Student: The target is a DUF433 domain-containing protein from Cyanophyceae: MEHWGQGDIFAMMQELGVVPSPNIEHNREKLIVLEPGKLIMSLVLQCETPPLREDETGAIRVGNSRVLLETVIRAFQDGASPESIVHRYSTLSLSDVYNTIGYYLRHHDAVEEYLTQREQLAESVQQRLSSTQPDLSLIRSRLLSQQNP

The starting design is a 90-residue minibinder: DYRARVRDILEIREEDWYELAEEIEEAVRRGELSREKIERFTRRLNRIMAFGMHDAERAVERGGGDPGAVRRRTTAVFQPPVRELEEALR

Folding the sequences together gives this model.
């Protein structure tokens, strides 16, 4: 016959799938009123990582999308709002775009170095492989013929 | 298996190409083409192909395959998209 654990709260918590967290318990103690007259909020502030992932090739992509970090940052540098970026790249979430731009603003030099390294890599590959890649001169000339006079 | 990896890499870059091609065609329809935008569009198209080639070659080298075959395959993958965009801009 199964034992109905009298007095063993830890066994009951494990059976219910509840795991006490020491950090949560310490954080709750810090939520006690520290100064008279101040409202203490119950919102638990979490550390979050930026919505950026590096794929196997060293390219950084945004959120769960295939959109490259440089695509979002360059659009922002060109004056696009996060809302217009999501409109153009509909696989992005608005929160991921705002968080990506926020990360860029907080880590400007590191992100600019990454962007520079990506540009330099692309240029070196193009120089090495220019004779084997399809030529874009017709596309370029047709675009030039369609610019406004 | 590096062959599957190469296929996945090139499919992702082909999708990046079609997304940019649609952006270019939209700019044409709106009459929003400056010389600066045209040069940036051309550089972005070249970059998509360059990264596709680079990443595919690295995957082949890690798997012990022939990088020369990958170069021909990458060129073949992008020839129809290039032709389609050329025709769309006629």
């Amino acid at each position: 016959m199964e034992h109905w654990g009298q007095g063993d709260i830890f066994a009951m918590m494990q059976e219910l799938g509840v795991v006490p967290s020491p950090n949560i318990e310490h954080n709750r103690e810090k939520l006690i009123v520290l100064e008279p007259g101040k409202l203490i909020m119950s919102l638990v502030l979490q550390c979050e990582t930026p919505p950026l992932r590096e794929d196997e090739t060293g390219a950084i992509r945004v959120g769960n999308s295939r959109v490259l970090l440089e695509t979002v940052i360059r659009a922002f540098q060109d004056g696009a709002s996060p809302e217009s970026i999501v409109h153009r790249y509909s696989t992005l979430s608005l929160s991921d775009v705002y968080n990506t731009i926020g990360y860029y603003l907080r880590h400007h030099d590191a992100v600019e170095e990454y962007l520079t390294q990506r540009e330099q890599l692309a240029e070196s590959v193009q120089q090495r492989l220019s004779s084997t890649q399809p030529d874009l001169s017709l596309i370029r000339s047709r675009l030039l013929s369609q610019q406004n006079p | 298996d590096y062959r599957a990896r190469v296929r996945d890499i090139l499919e992702i870059r082909e999708e990046d190409w079609y997304e940019l091609a649609e952006e270019i065609e939209e700019a044409v329809r709106r009459g929003e083409l400056s010389r600066e935008k045209i040069e940036r569009f051309t550089r972005r198209l070249n970059r998509i192909m360059a990264f596709g080639m680079h990443d595919a070659e690295r995957a082949v080298e890690r798997g012990g395959g022939d990088p020369g075959a990958v170069r021909r395959r990458t060129t073949a993958v992008f020839q129809p998209p290039v032709r389609e965009l050329e025709e769309a801009l006629r």

Where do they meet?

Tutor: The binder's three helices lie against a mostly helical surface. The target offers hydrophobic side chains, including L121, V125, L136, I139 and L143, and many arginines, including R61, R66, R88 and R140. All structures and binding effects here are model predictions, so experiments might disagree.

Student: What happens with R13→Y, E15→R, N46→Y and R90→A in the binder?

Tutor: R13 sits near target R61 and R118, and R90 near target R142, all positive. E15 forms a salt bridge with target R66, and N46 touches target Q126 and L136. Predicted affinity is about unchanged. Y46 hydrogen-bonds to the target's L136 backbone, while the other new residues make little contact. Relieved repulsion may offset the lost bridge. The starting design remains our template, the best so far, on which each variant is built.

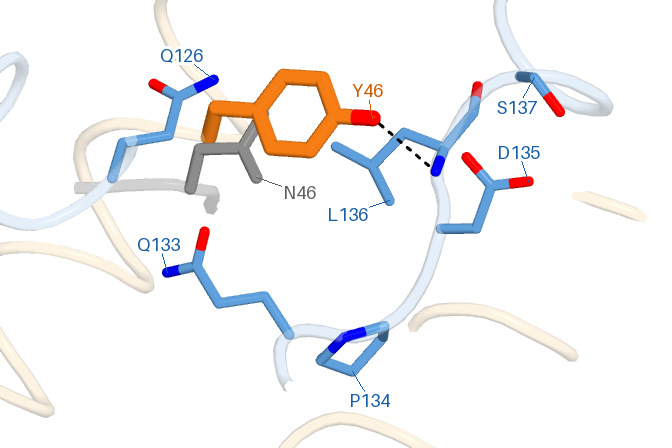
N46→Y near target Q126 and L136, with the old side chain gray, the new one orange and target residues blue. Dashes in these pictures mark polar contacts in a single prediction; the description keeps to bonds found in a majority of the models.

Student: And R13→Y with E19→G, F51→L and H54→Y?

Tutor: Besides R13, this changes E19, which has no lasting contact, and two second-helix residues: F51 against target R118, L121 and A122, and H54 against target L121 and V125. Predicted affinity rises. Y13 now rests on target L68, G19 grazes target R88 and Y89, and L51 and Y54 keep their predecessors' partners. Trading a repelled charge for hydrophobic contact may help, but no substitution can take sole credit. All four enter the template.

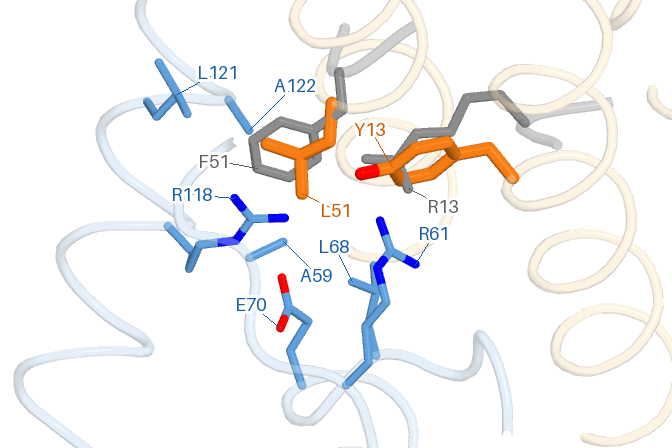
F51→L and R13→Y with target R61, L68, R118, L121 and A122.

Student: What about Y13→Q alone?

Tutor: Y13, in the first helix, leans on target L68. Predicted affinity falls. Glutamine finds no regular partner, suggesting that the ring covers this leucine better than a polar amide can. Y13 stays.

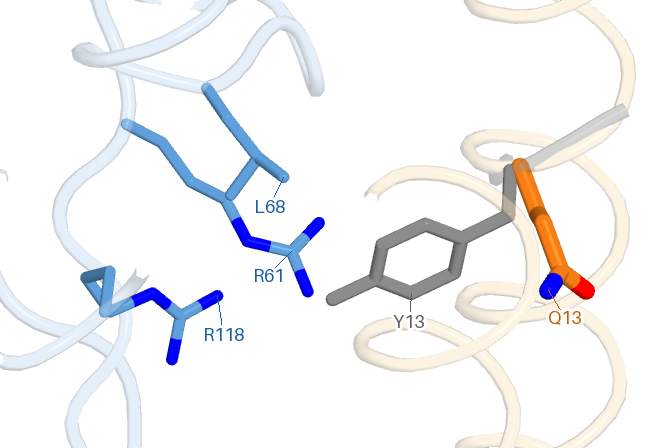
Y13→Q beside target R61, L68 and R118.

Student: How do R43→K and D55→E fare?

Tutor: Both are in the second helix, where R43 has no consistent contact and the binder's D55 touches target T57. The pair raises predicted affinity. K43 remains unengaged, but E55 keeps T57 and gains a salt bridge to target R61, despite nearing the target's own D55. Glutamate's extra reach is the likely reason, though it is not tested alone. Both are carried forward.

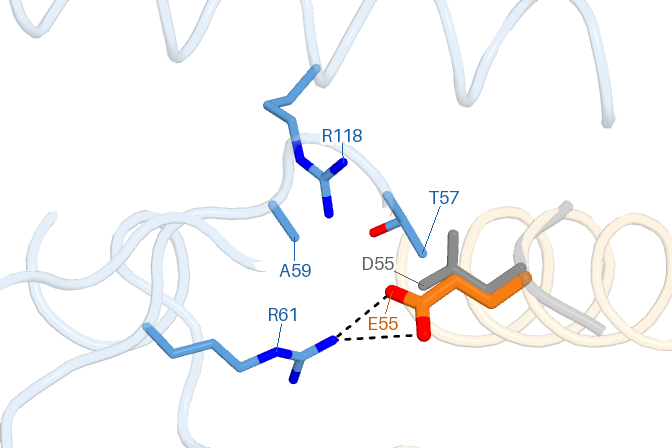
D55→E among target T57, R61 and R118.

Student: Suppose we make D8→T, Y13→H, E23→H and L33→V.

Tutor: D8 skims target R66, Y13 covers target L68, E23 lies against target A75 and R88, and the loop residue L33 meets target Q146 and Q147. Predicted affinity falls sharply. T8 settles against R66, but H13 and V33 only brush the target and H23 disengages. Several weakened contacts probably add up.

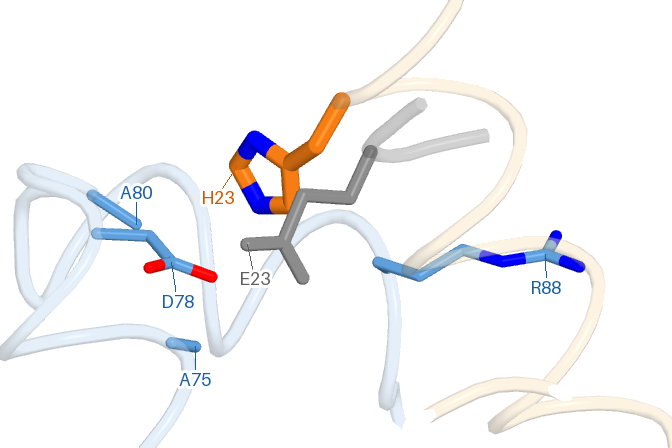
E23→H near target A75, D78 and R88.

Student: And just D8→E?

Tutor: D8 is at the fringe, hardly reaching target R66. Predicted affinity holds about steady. Glutamate is equally marginal, so extra length seems to buy nothing here, and the template keeps D8.

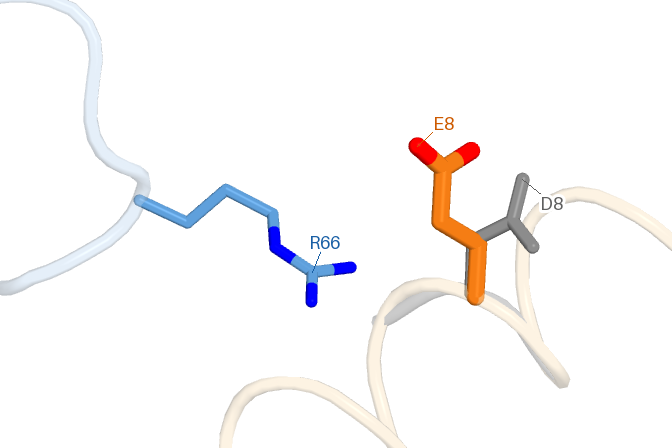
D8→E beside target R66.

Student: What do I24→L, K37→N, E57→D and L85→V do?

Tutor: I24 touches target L143, and L85 target I139. K37 hydrogen-bonds to the target's D78 backbone, and E57 pairs with target R128. Predicted affinity falls. L24 and V85 retain the hydrophobic partners, whereas N37 and D57 lose their contacts, plausibly because they are too short. Keeping a charge need not keep a salt bridge.

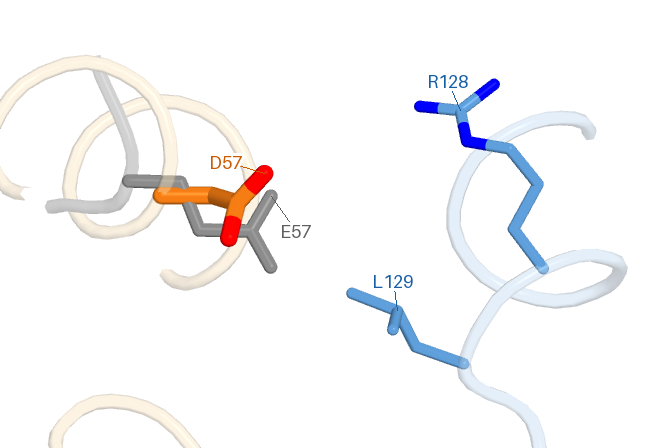
E57→D near target R128 and L129.

Student: How about D16→Y, K37→L, V82→A and E86→D?

Tutor: D16 only grazes target L68, T71 and Y89, and K37 holds target D78. In the third helix, V82 meets target P134 and L136, and E86 target L138, I139 and R142. There is a large fall in predicted affinity, and the binder shifts. Y16 nestles against target V67, L68, T71 and Y89, and D86 forms a salt bridge with R142, but L37 and A82 lose contact. Those losses or tyrosine's bulk could be responsible.

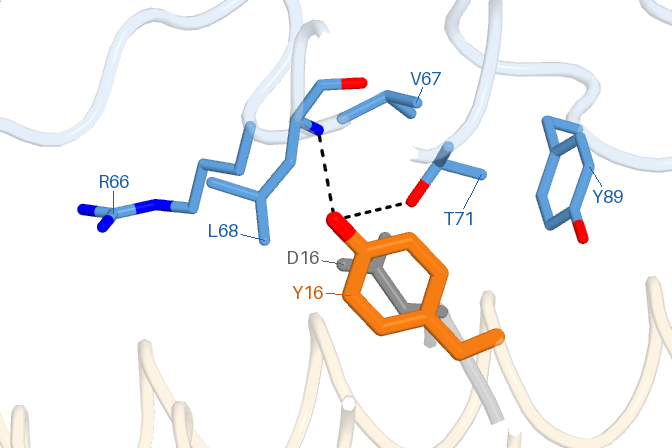
D16→Y with target V67, L68, T71 and Y89.

Student: What does D16→L do by itself?

Tutor: It replaces that loosely engaged first-helix aspartate near target L68, T71 and Y89. Predicted affinity rises. L16 fits against target V67, L68 and Y89, with a backbone hydrogen bond to Y89. This greasy patch probably suits leucine better than a carboxylate, which is costly to strip of water. L16 joins the template.

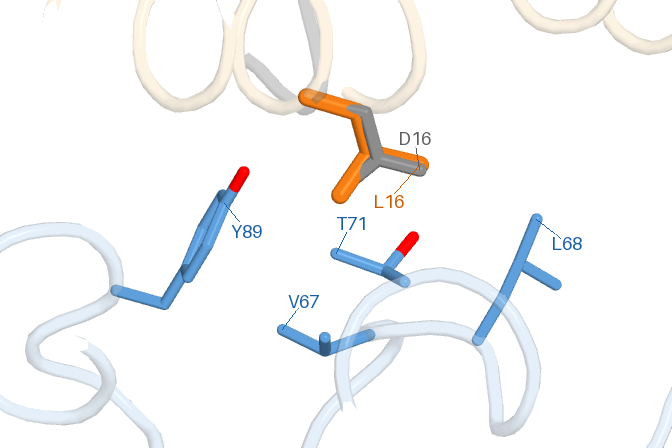
D16→L with target V67, L68, T71 and Y89.

Student: Then I12→E, Y13→R, L16→E and G19→E?

Tutor: These run along the first helix: I12 on target R66, Y13 on target L68, L16 on the patch just described, and G19 close to target R88 and Y89. Predicted affinity falls steeply. E12 gains a salt bridge to R66, and E19 touches R88 and Y89. R13 still meets L68 but approaches the positive target R61, while E16 withdraws from the patch. Charging this largely hydrophobic face likely costs more than the bridge returns.

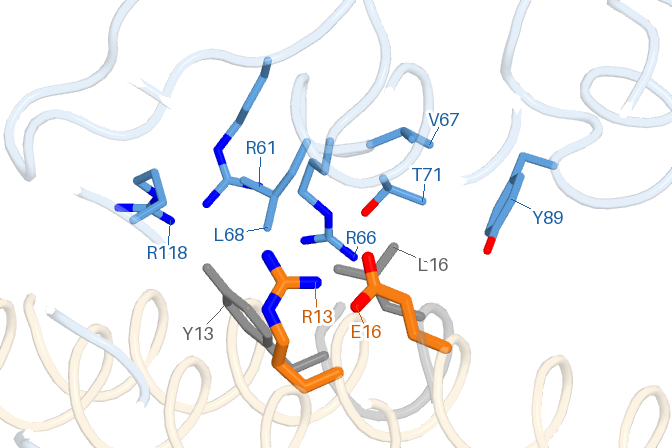
L16→E and Y13→R with target R61, V67, L68 and Y89.

Student: What comes of I12→A, G19→A, R44→H and R71→Y?

Tutor: I12 and G19 sit as before. R44 touches target R74 and forms a salt bridge with target D78, and R71 lies along target L129. This variant's predicted affinity falls. Both alanines make contact, but H44 keeps only R74, and Y71 merely skirts target R128 and T132. Binder K37 also loses its hydrogen bond to D78, so a weaker hold on that aspartate may contribute.

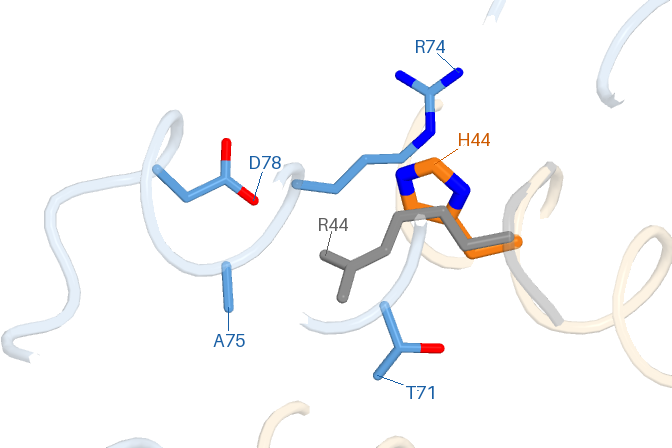
R44→H near target R74 and D78.

Student: And E26→D, E55→K, L89→F and R90→T?

Tutor: E26 pairs with target R88, and E55 with target R61. L89 touches target I139, R142, L143 and Q146, and R90 is near R142. Predicted affinity falls a long way. K55 bridges to target D55 but faces the positive target R61 and R118. D26 loses its bridge, F89 retains only L143, and T90 makes little contact. Any of these could matter.

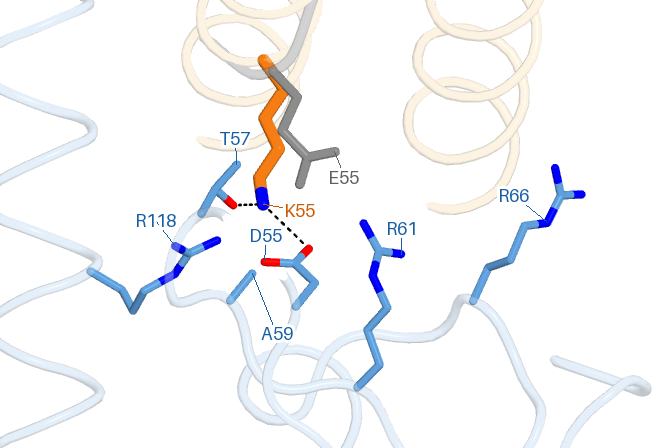
E55→K among target D55, T57, R61 and R118.

Student: What about the charge reversals E26→R and E39→K?

Tutor: The glutamates form salt bridges with target R88 and R140, respectively. The fall in predicted affinity is large. R26 has no lasting partner and K39 scarcely reaches R140. These arginines apparently favor acids opposite them, though the two losses cannot be separated.

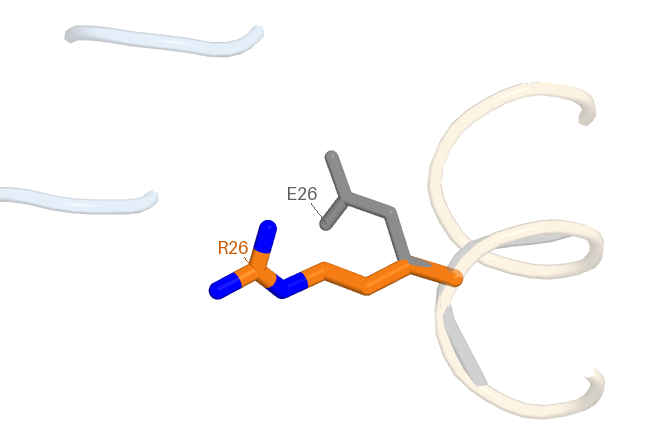
E26→R with the old binder laid onto the new pose and no target residue close enough to draw.

Student: What if N46→Y comes alone?

Tutor: N46, in the second helix, touches target L136 and makes a backbone hydrogen bond to target Q126. Predicted affinity stays about level. Tyrosine preserves both and adds a hydrogen bond to the L136 backbone, which perhaps only repays the cost of shedding water. The template keeps N46.

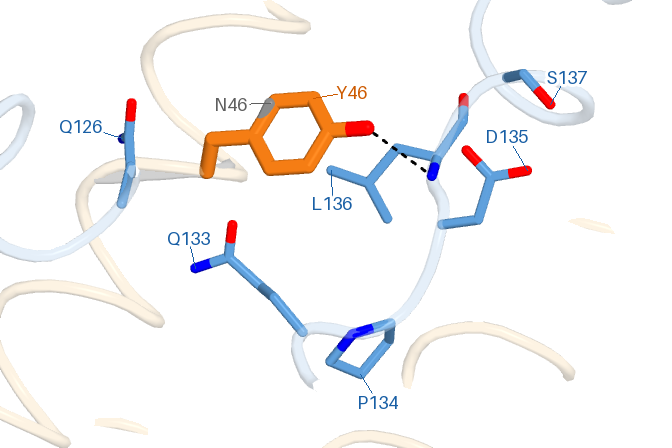
N46→Y near target Q126, P134 and L136.

Student: How do Y54→F and E55→Q compare?

Tutor: Y54 rests on target L121 and V125, and E55 pairs with target R61. Predicted affinity falls markedly. F54 keeps the same partners, while Q55 hydrogen-bonds to target D55, T57 and R61. Neutral hydrogen bonds may be a poor replacement for the salt bridge, although the missing tyrosine hydroxyl could also count.

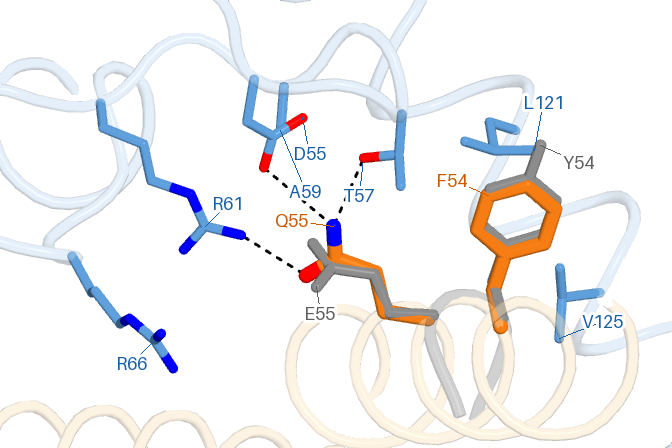
E55→Q and Y54→F with target D55, T57, R61, L121 and V125.

Student: And E55→N with L89→R?

Tutor: E55 holds target R61, while L89 ends the third helix against target I139, R142 and L143. Predicted affinity falls heavily, and the binder cannot be placed reliably, so its new contacts are unknown. Removing the acid and putting a positive charge by a hydrophobic patch and an arginine are both plausible causes.

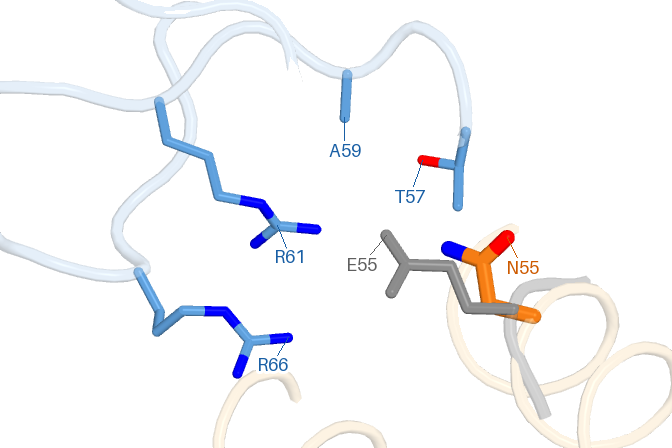
E55→N, with the variant laid onto the earlier design's pose, near target T57 and R61.

Student: What about S34→D, E55→M, E86→R and E87→K?

Tutor: S34, in a loop, brushes target Q147, and E55 pairs with target R61. E86 lies against target L138 and I139 beside R142, which E87 just reaches. Again predicted affinity falls sharply. D34 and K87 remain peripheral. M55 touches target T57 with no bridge, and R86 keeps the old partners but sets a positive charge against R142. Worse charge matching is a likely cause.

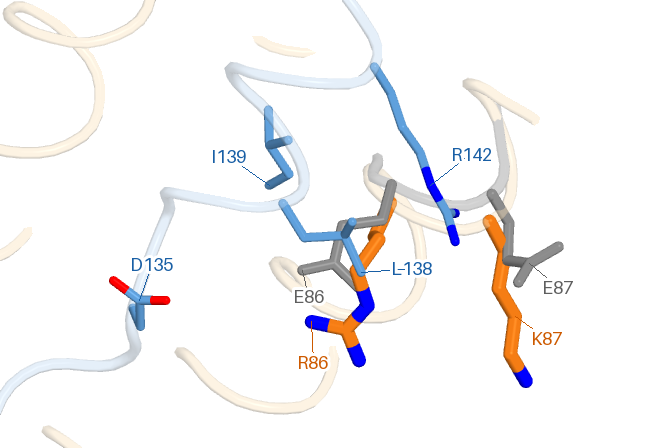
E86→R and E87→K near target L138, I139 and R142.

Student: And E87→P alone?

Tutor: E87, late in the third helix, has only a glancing contact with target R142. Predicted affinity falls greatly. P87 has no regular partner, and so small a lost contact hardly explains that. Proline lacks a backbone NH and may distort the helix that presents the binder's E86 and L89.

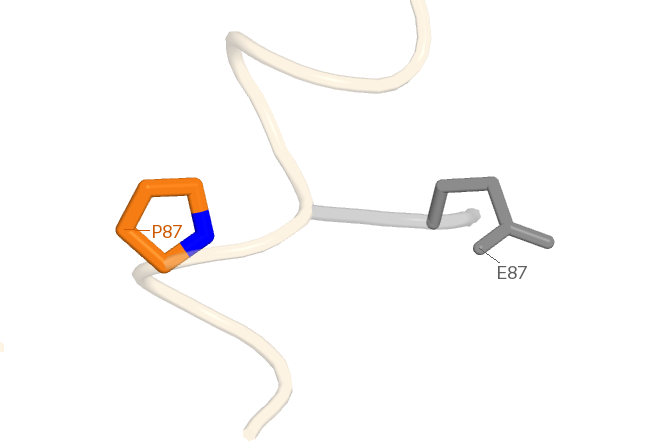
E87→P with the old binder laid onto the new pose and no target residue near enough to show.

Student: Which design is best overall?

Tutor: The template carrying R13→Y, D16→L, E19→G, R43→K, F51→L, H54→Y and D55→E. Its modelled interface is confident, and its predicted affinity is far above the starting design's. Its sequence is: DYRARVRDILEIYEELWYGLAEEIEEAVRRGELSREKIERFTKRLNRIMALGMYEAERAVERGGGDPGAVRRRTTAVFQPPVRELEEALR

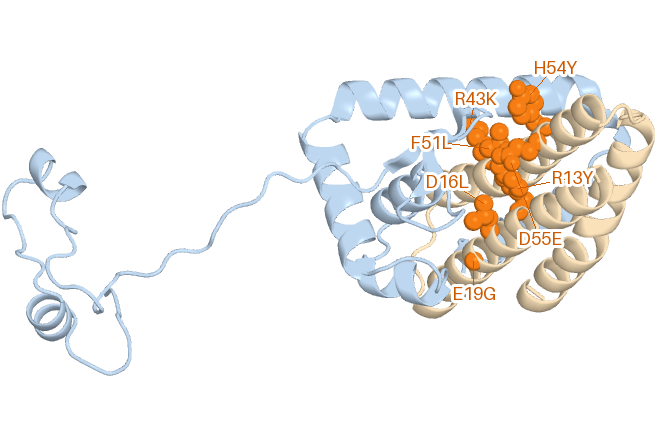
The whole final complex, with the target pale blue, the binder pale orange and side chains that differ from the start as orange spheres.

Student: So what does this target want from a binder?

Tutor: The predictions favor hydrophobic patches covered by fitting side chains, with matched charges around them. Single substitutions give the clearest support to binder Y13 on target L68 and binder L16 against target V67, L68 and Y89. Binder L51 and Y54 cover the target helix bearing L121, while binder I24, I38, L45, M49, V82, L85 and L89 line the target's stretch from P134 to L144.

Mostly from combined substitutions, the predictions also favor glutamates at binder positions 26, 39, 55 and 57, facing target R88, R140, R61 and R128, and long basic residues at 37 and 44, facing target D78. They disfavor shortening or reversing those charges, neutralizing position 55, putting charge at 13 or 16, and proline at 87. An added contact alone, as with binder Y46, does not guarantee higher predicted affinity.